The target is a PrcB C-terminal domain-containing protein from Flavobacteriaceae. Its binding site consists of a proline-containing loop and neighbouring strand residues, which an 87-residue minibinder faces with its second and third helices. All structures and binding effects described here are computed, and none has been measured in a laboratory.

Target sequence: MILIAHDEYSGISEYETMVIRDAKSLNKFYAKINRTRKPGLPVPTLDFSKEIVLVVCLGEQKGKKLLTLSSNEETENEVSVSIEMVDSDEVEKDKVQYVSYPFYIYKIPHTSKTINFEKIGW

Starting binder sequence: MSLLERIRRERDAIRELVRQYYELYQRAKREGDSKALNFEFVYKFFKDYLEYLEEQLKNPMSEEEMEEYFRNGKLAIRQLREILAEQ

Backbone model:
């Protein structure tokens, strides 16, 4: 599982997860996050026969949040992906009421299985 | 350092990157190197960045807006470098 991009300002206010399986959907997602930023983030070119993209938007958060994605159990039809969030307390002690809208973009080897996202400890 | 001086310094740095990636793109294109598409992509990004900075020297946005632009630019450049490194 390889992190492609993350930032604290997505322009997306809700918790949301996505599985992106083609270039059109990838461009559409990047267009959304790039509406609120200039210059925008570059859109990588992927071979979607070999890789797919996972997106996690955390919604509104207080302070900087660190995210870890891990794949857990895999069945014939499903892959479970765990989302673990860790506070960055050292950096944020002096920044009261800092609001963020974090997003994380990963790539994984292609699978036709259903991706189930599971929050761990949050 | 004044905002205009900072914009000029960034413009000069980005102008050099435009020159470098244009040369890389032209060489890769002549040689039939598949990396030509990646170099063209990076060149166009820096060209647009340069044009924006040159516009700001004539009609600057607020200091806050320019600081946000520079921060977003650093992130975008980092991502471009990682894309190129995967080749």
């Amino acid at each position: 599982m390889i992190l492609i991009a993350h930032d604290e300002y997505s322009g997306i206010s809700e918790y949301e997860t996505m599985v992106i399986r083609d270039a059109k959907s990838l461009n559409k997602f990047y267009a959304k996050i790039n509406r609120t930023r200039k210059p925008g983030l570059p859109v990588p070119t992927l071979d979607f026969s070999k890789e797919i993209v996972l997106v996690v938007c955390l919604g509104e958060q207080k302070g900087k949040k660190l995210l870890t994605l891990s794949s857990n159990e895999e069945t014939e039809n499903e892959v479970s992906v765990s989302i673990e969030m860790v506070d960055s307390d050292e950096v944020e002690k002096d920044k009261v009421q800092y609001v963020s809208y974090p997003f994380y973009i990963y790539k994984i080897p292609h699978t036709s299985k259903t991706i189930n996202f599971e929050k761990i400890g949050w | 350092m004044s905002l205009l001086e900072r914009i000029r310094r960034e413009r000069d740095a980005i102008r050099e990157l435009v020159r470098q990636y244009y040369e890389l793109y032209q060489r890769a294109k002549r040689e039939g190197d598949s990396k030509a598409l990646n170099f063209e992509f990076v060149y166009k990004f820096f060209k647009d960045y340069l044009e924006y900075l040159e516009e700001q020297l004539k009609n600057p946005m607020s200091e806050e807006e320019m600081e946000e632009y520079f921060r977003n630019g650093k992130l975008a450049i980092r991502q471009l470098r990682e894309i190129l490194a995967e080749q």

## Trial 1: position 76

The first mutation is A to Y at position 76, in binder helix 3, where alanine only grazes target G40, L41 and P42. Predicted binding is far weaker than for the starting design, which remains the running best. The variant has no reliable placement on the target, probably because the ring cannot fit so close to the loop.

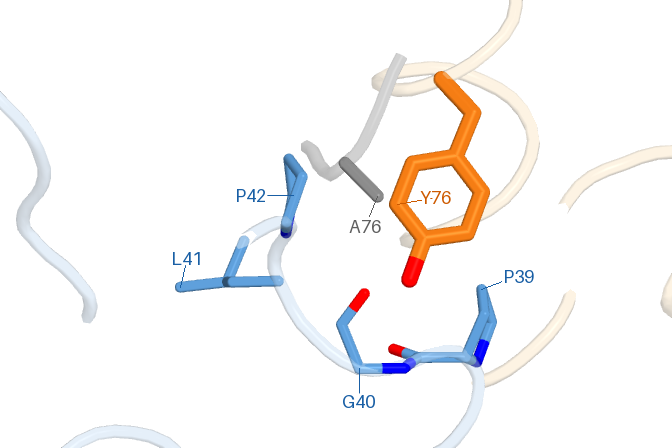
A to Y at position 76, overlaid on the earlier pose, with the old side chain gray, the new one orange and target P39 to P42 blue. Only one of the repeated predictions is pictured each time, with dashes for its possible hydrogen bonds; the text counts only contacts that most of the models share.

## Trial 2: position 41

In helix 2, F to Y at position 41 alters a ring that rests on target P42. The variant is a better predicted binder and becomes the running best. Tyrosine keeps that contact and adds a hydrogen bond to the backbone of target V43, the likely source of the gain.

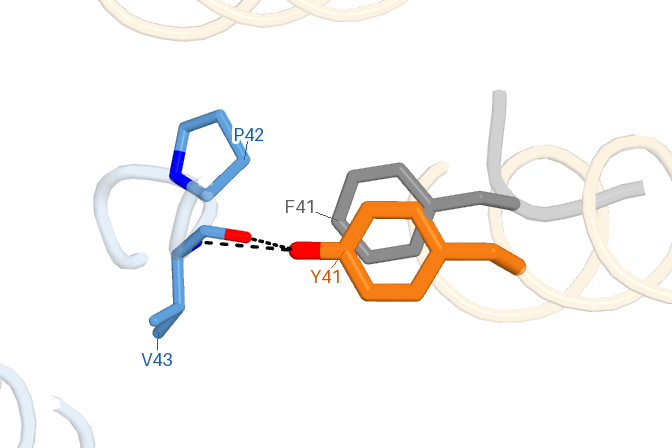
F to Y at position 41, beside target P42 and V43.

## Trial 3: position 79

Q to I at position 79 replaces a helix 3 glutamine lying against target A5 and P42. This design comes out ahead in the prediction, and the mutation is carried forward. Isoleucine contacts target L41 and P42, a nonpolar patch that plausibly suits a branched hydrocarbon better than an amide.

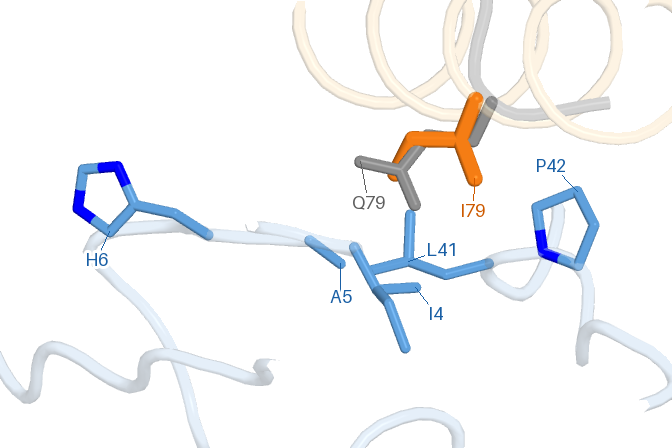
Q to I at position 79, with target A5, L41 and P42.

## Trial 4: position 82

E to Q at position 82 removes the charge from a helix 3 residue that brushes target I4. Predicted binding is essentially unchanged, so glutamate stays. Glutamine only skims target L3 and I4, suggesting that this position is too peripheral for the charge to matter much.

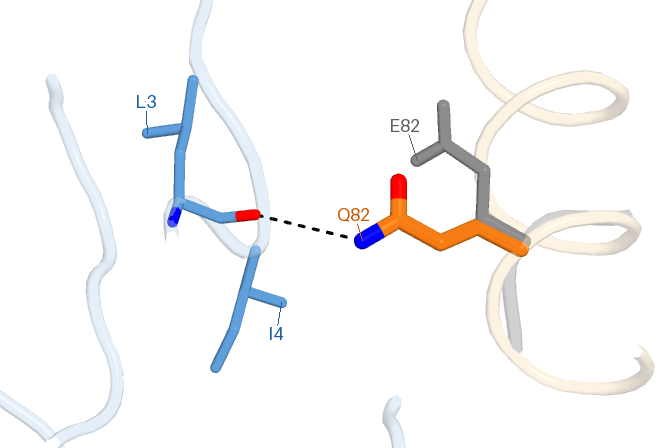
E to Q at position 82, near target L3 and I4.

## Trial 5: position 80

The mutation L to E at position 80 affects a helix 3 leucine seated on target P42. The result is a much poorer predicted binder and is dropped. No dependable bound arrangement emerges. A likely cause is the cost of burying a carboxylate against proline, which offers it no hydrogen bond donor.

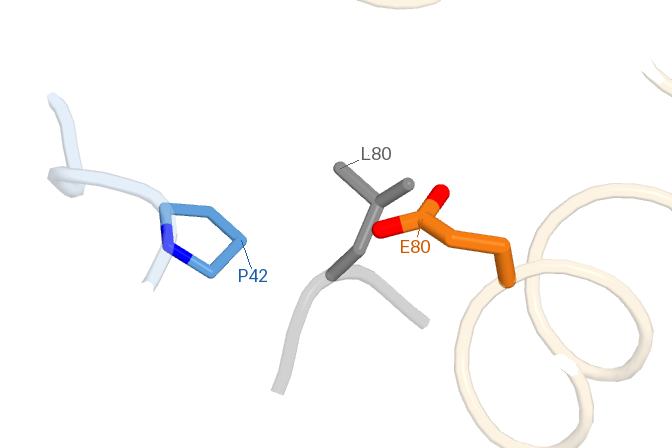
L to E at position 80, overlaid on the earlier pose beside target P42.

## Trial 6: position 75

L to R at position 75 replaces a helix 3 leucine touching target D7 and L41. The variant falls far behind the running best in the prediction. Its placement is uncertain. Arginine could in principle pair with target D7, but losing a compact nonpolar partner for L41 probably matters more.

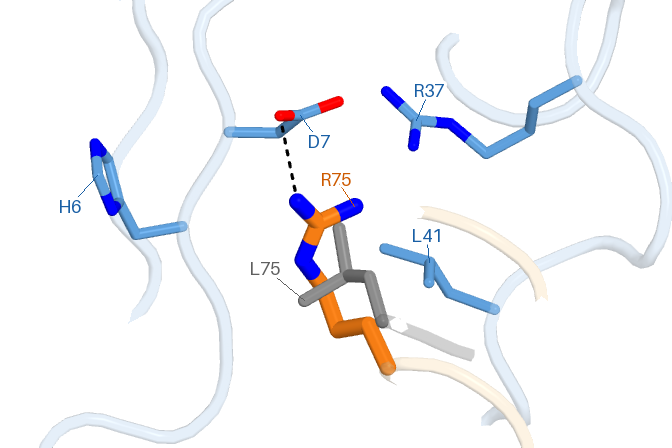
L to R at position 75, with target H6, D7, R37 and L41.

## Trial 7: position 69

Y to D at position 69 removes a helix 3 tyrosine that lies against target K38 and hydrogen bonds to the backbone of T36. Predicted binding is much weaker, and tyrosine is retained. The complex cannot be modelled with confidence. Aspartate is presumably too short to reproduce either contact, despite a charge complementary to lysine.

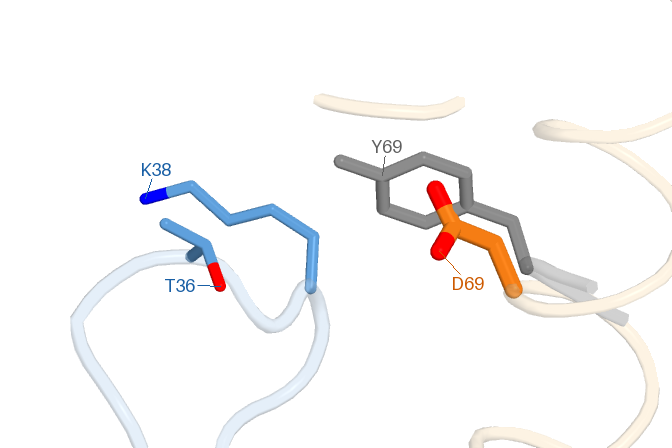
Y to D at position 69, overlaid on the earlier pose with target T36 and K38.

## Trial 8: position 52

Y to F at position 52 takes the hydroxyl off a helix 2 ring resting on target K38. Predicted binding is stronger, making this the running best. Phenylalanine touches the same lysine, so the contacts do not explain the gain. One possibility is that an unpaired hydroxyl is costly to shield from water.

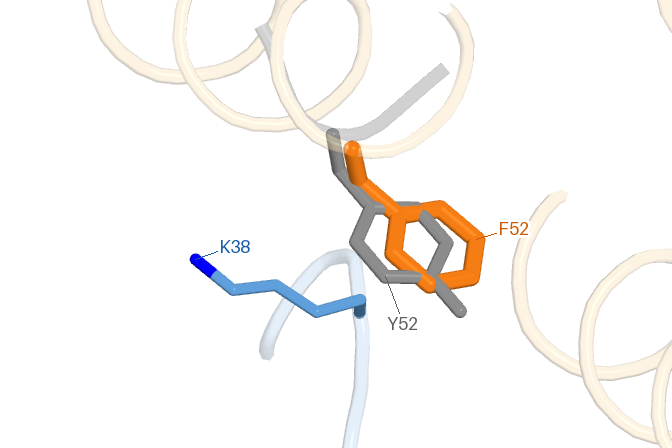
Y to F at position 52, beside target K38.

## Trial 9: position 79

I to Q at position 79 restores the starting residue where isoleucine meets target L41 and P42. The variant is a poorer predicted binder, so isoleucine stays. Glutamine touches target P42 and hydrogen bonds to the backbone of I4, but leaves L41. Other contacts shift, and although some form, binder Y41 loses both of its interactions. The new hydrogen bond apparently cannot offset these losses.

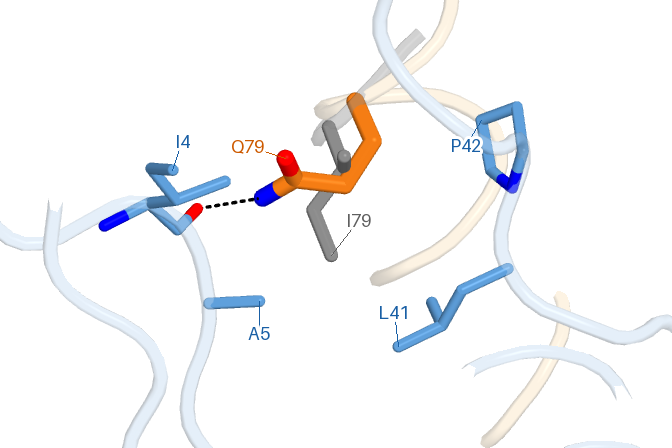
I to Q at position 79, with target I4, A5, L41 and P42.

## Trial 10: position 83

I to A at position 83 shortens a helix 3 side chain spanning target P42 and P44. This design comes out behind in the prediction and is set aside. Alanine makes no lasting target contact, and binder F45 also loses target P42. Reduced coverage of the prolines is the likely cause.

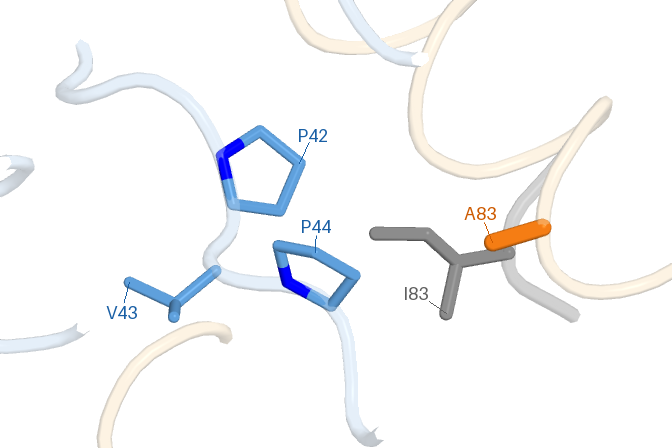
I to A at position 83, with target P42, V43 and P44.

## Trial 11: position 69

Y to F at position 69 removes only the hydroxyl from the tyrosine that engages target K38 and the T36 backbone. Predicted binding is far weaker than for the running best. The ring contacts target K38 and P39, but the T36 hydrogen bond disappears, as does one between binder N72 and the target P39 backbone. Together with the aspartate result, this suggests that the position needs a hydroxyl held at the end of a ring.

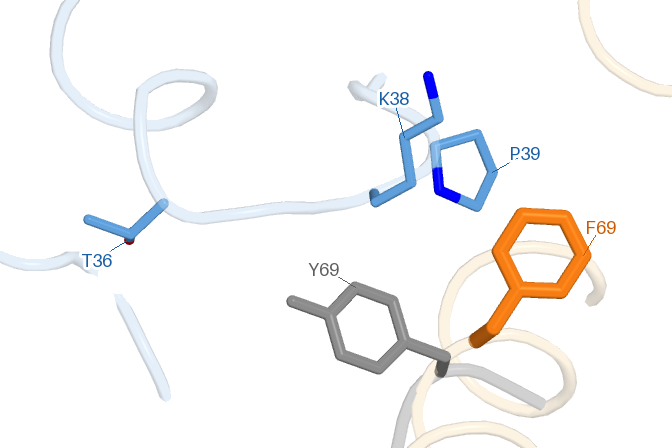
Y to F at position 69, with target T36, K38 and P39.

## Trial 12: position 76

A to L at position 76 enlarges an alanine that now sits against target L41. The variant is a far poorer predicted binder and is not kept. Leucine reaches target P39, L41 and P42, but binder F45, F52 and N72 lose their packing against target P39, K38 and R37, respectively. The added bulk appears to shift the binder along the loop.

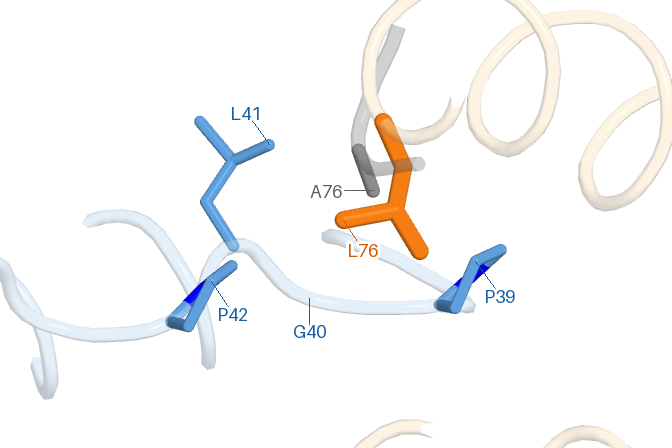
A to L at position 76, beside target P39 to P42.

## Trial 13: position 38

N to A at position 38 trims a helix 2 residue with no persistent target contact. The prediction puts the variant about level with the running best, which stands. Alanine is likewise unengaged, consistent with a position outside the interface.

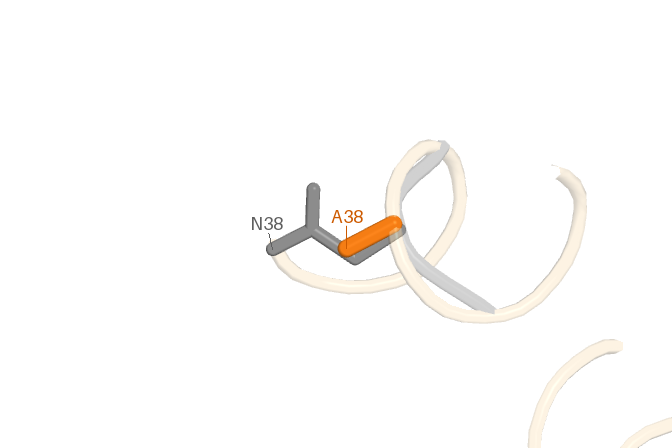
N to A at position 38, with no target residue close enough to show.

## Trial 14: position 75

L to F at position 75 puts a ring where leucine meets target D7 and L41. Predicted binding is weaker, and leucine remains. Phenylalanine keeps both partners, but binder A76 loses contact with target L41. A nonpolar ring seems better tolerated than arginine, while fitting less well than leucine.

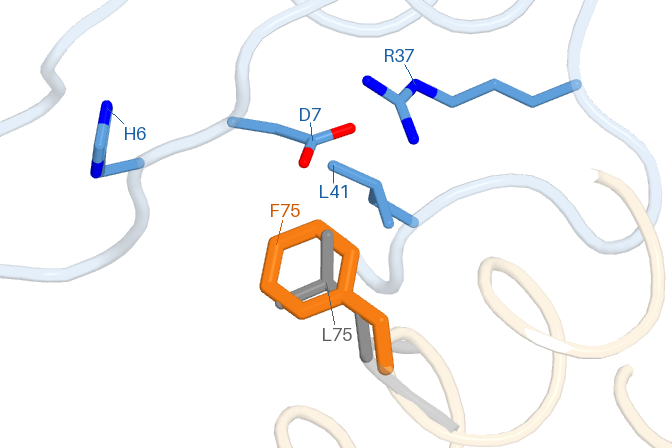
L to F at position 75, with target H6, D7, R37 and L41.

## Trial 15: position 76

A to S at position 76 adds a hydroxyl to the side chain facing target L41. The design comes out behind in the prediction, so alanine is kept. Serine trades that contact for a hydrogen bond to the target G40 backbone. Helix 2 gains other contacts, but its Y41 loses target P42 and V43. Even a small polar group here may disturb the binder's seating.

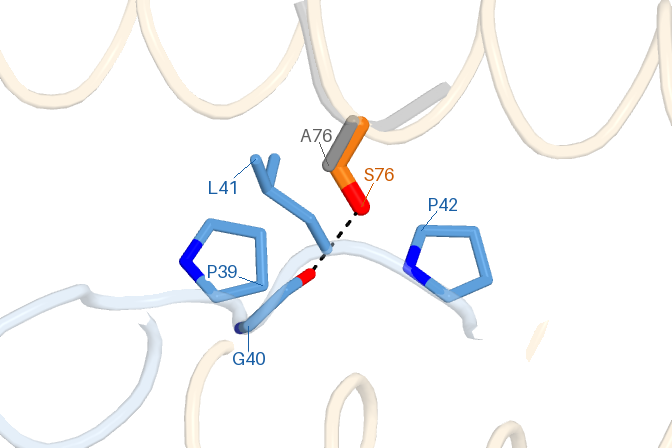
A to S at position 76, beside target P39 to P42.

## Trial 16: position 34

S to E at position 34 introduces a charge in helix 2, where serine has no regular target partner. Predicted binding stays about the same, and the mutation is not adopted. Glutamate finds no partner either and probably remains in solvent.

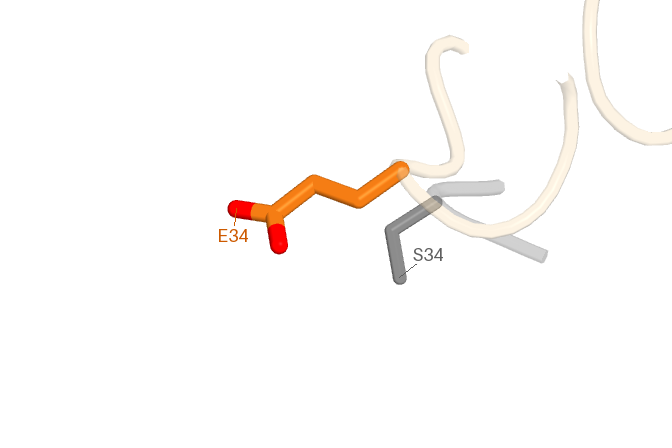
S to E at position 34, with no target residue near enough to draw.

## Trial 17: position 68

E to M at position 68 replaces a helix 3 glutamate in marginal contact with target Y9. The variant is a poorer predicted binder than the running best. Methionine makes no sustained target contact, while binder R71 comes to rest on target Y9. These contacts leave the decline unexplained.

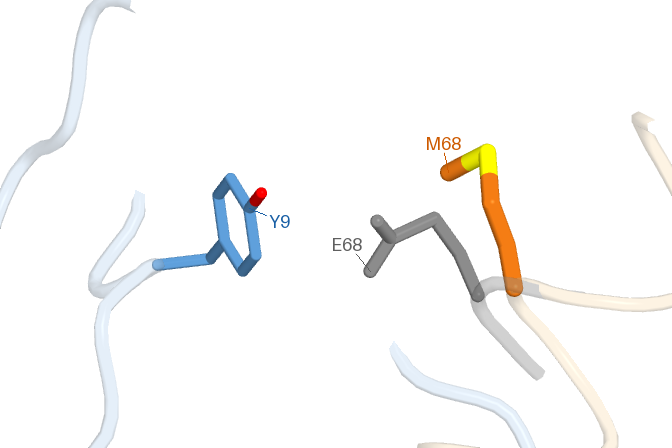
E to M at position 68, near target Y9.

## The resulting design

The overall best design carries F to Y at position 41, Y to F at position 52 and Q to I at position 79. It is a far better predicted binder than the start, with a confidently modelled interface.

Final binder sequence: MSLLERIRRERDAIRELVRQYYELYQRAKREGDSKALNFEYVYKFFKDYLEFLEEQLKNPMSEEEMEEYFRNGKLAIRILREILAEQ

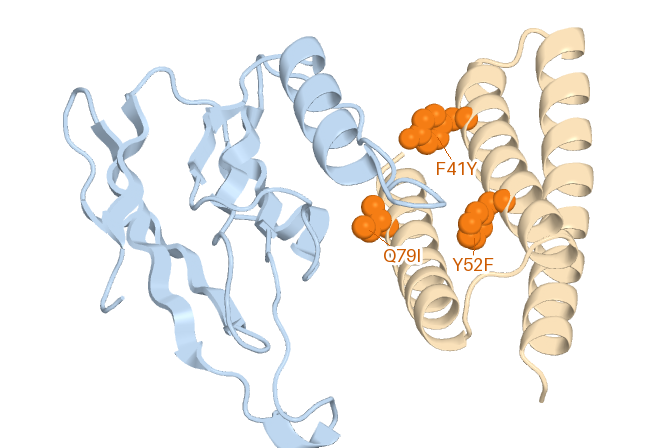
The whole final complex, with the target pale blue, the binder pale orange and side chains that differ from the start as orange spheres.

The predictions favor a close nonpolar fit over target L41, P42 and P44, supplied by aliphatic side chains at binder L75, I79, L80 and I83 and a small alanine at position 76. Aromatic rings at binder F45, Y49 and F52 cover target K38 and P39, with phenylalanine preferred to tyrosine at position 52. Tyrosine is favored at binder positions 41 and 69, where it hydrogen bonds to the loop backbone. Binder N72 adds hydrogen bonds to the loop and binder E86 forms a salt bridge with target K107, although no trial varies these two, F45 or Y49.

The predictions disfavor arginine or a ring at binder position 75, bulk or polarity at 76, glutamine at 79, negative charge at 80, a shortened side chain at 83, methionine at 68 and loss of the tyrosine at 69.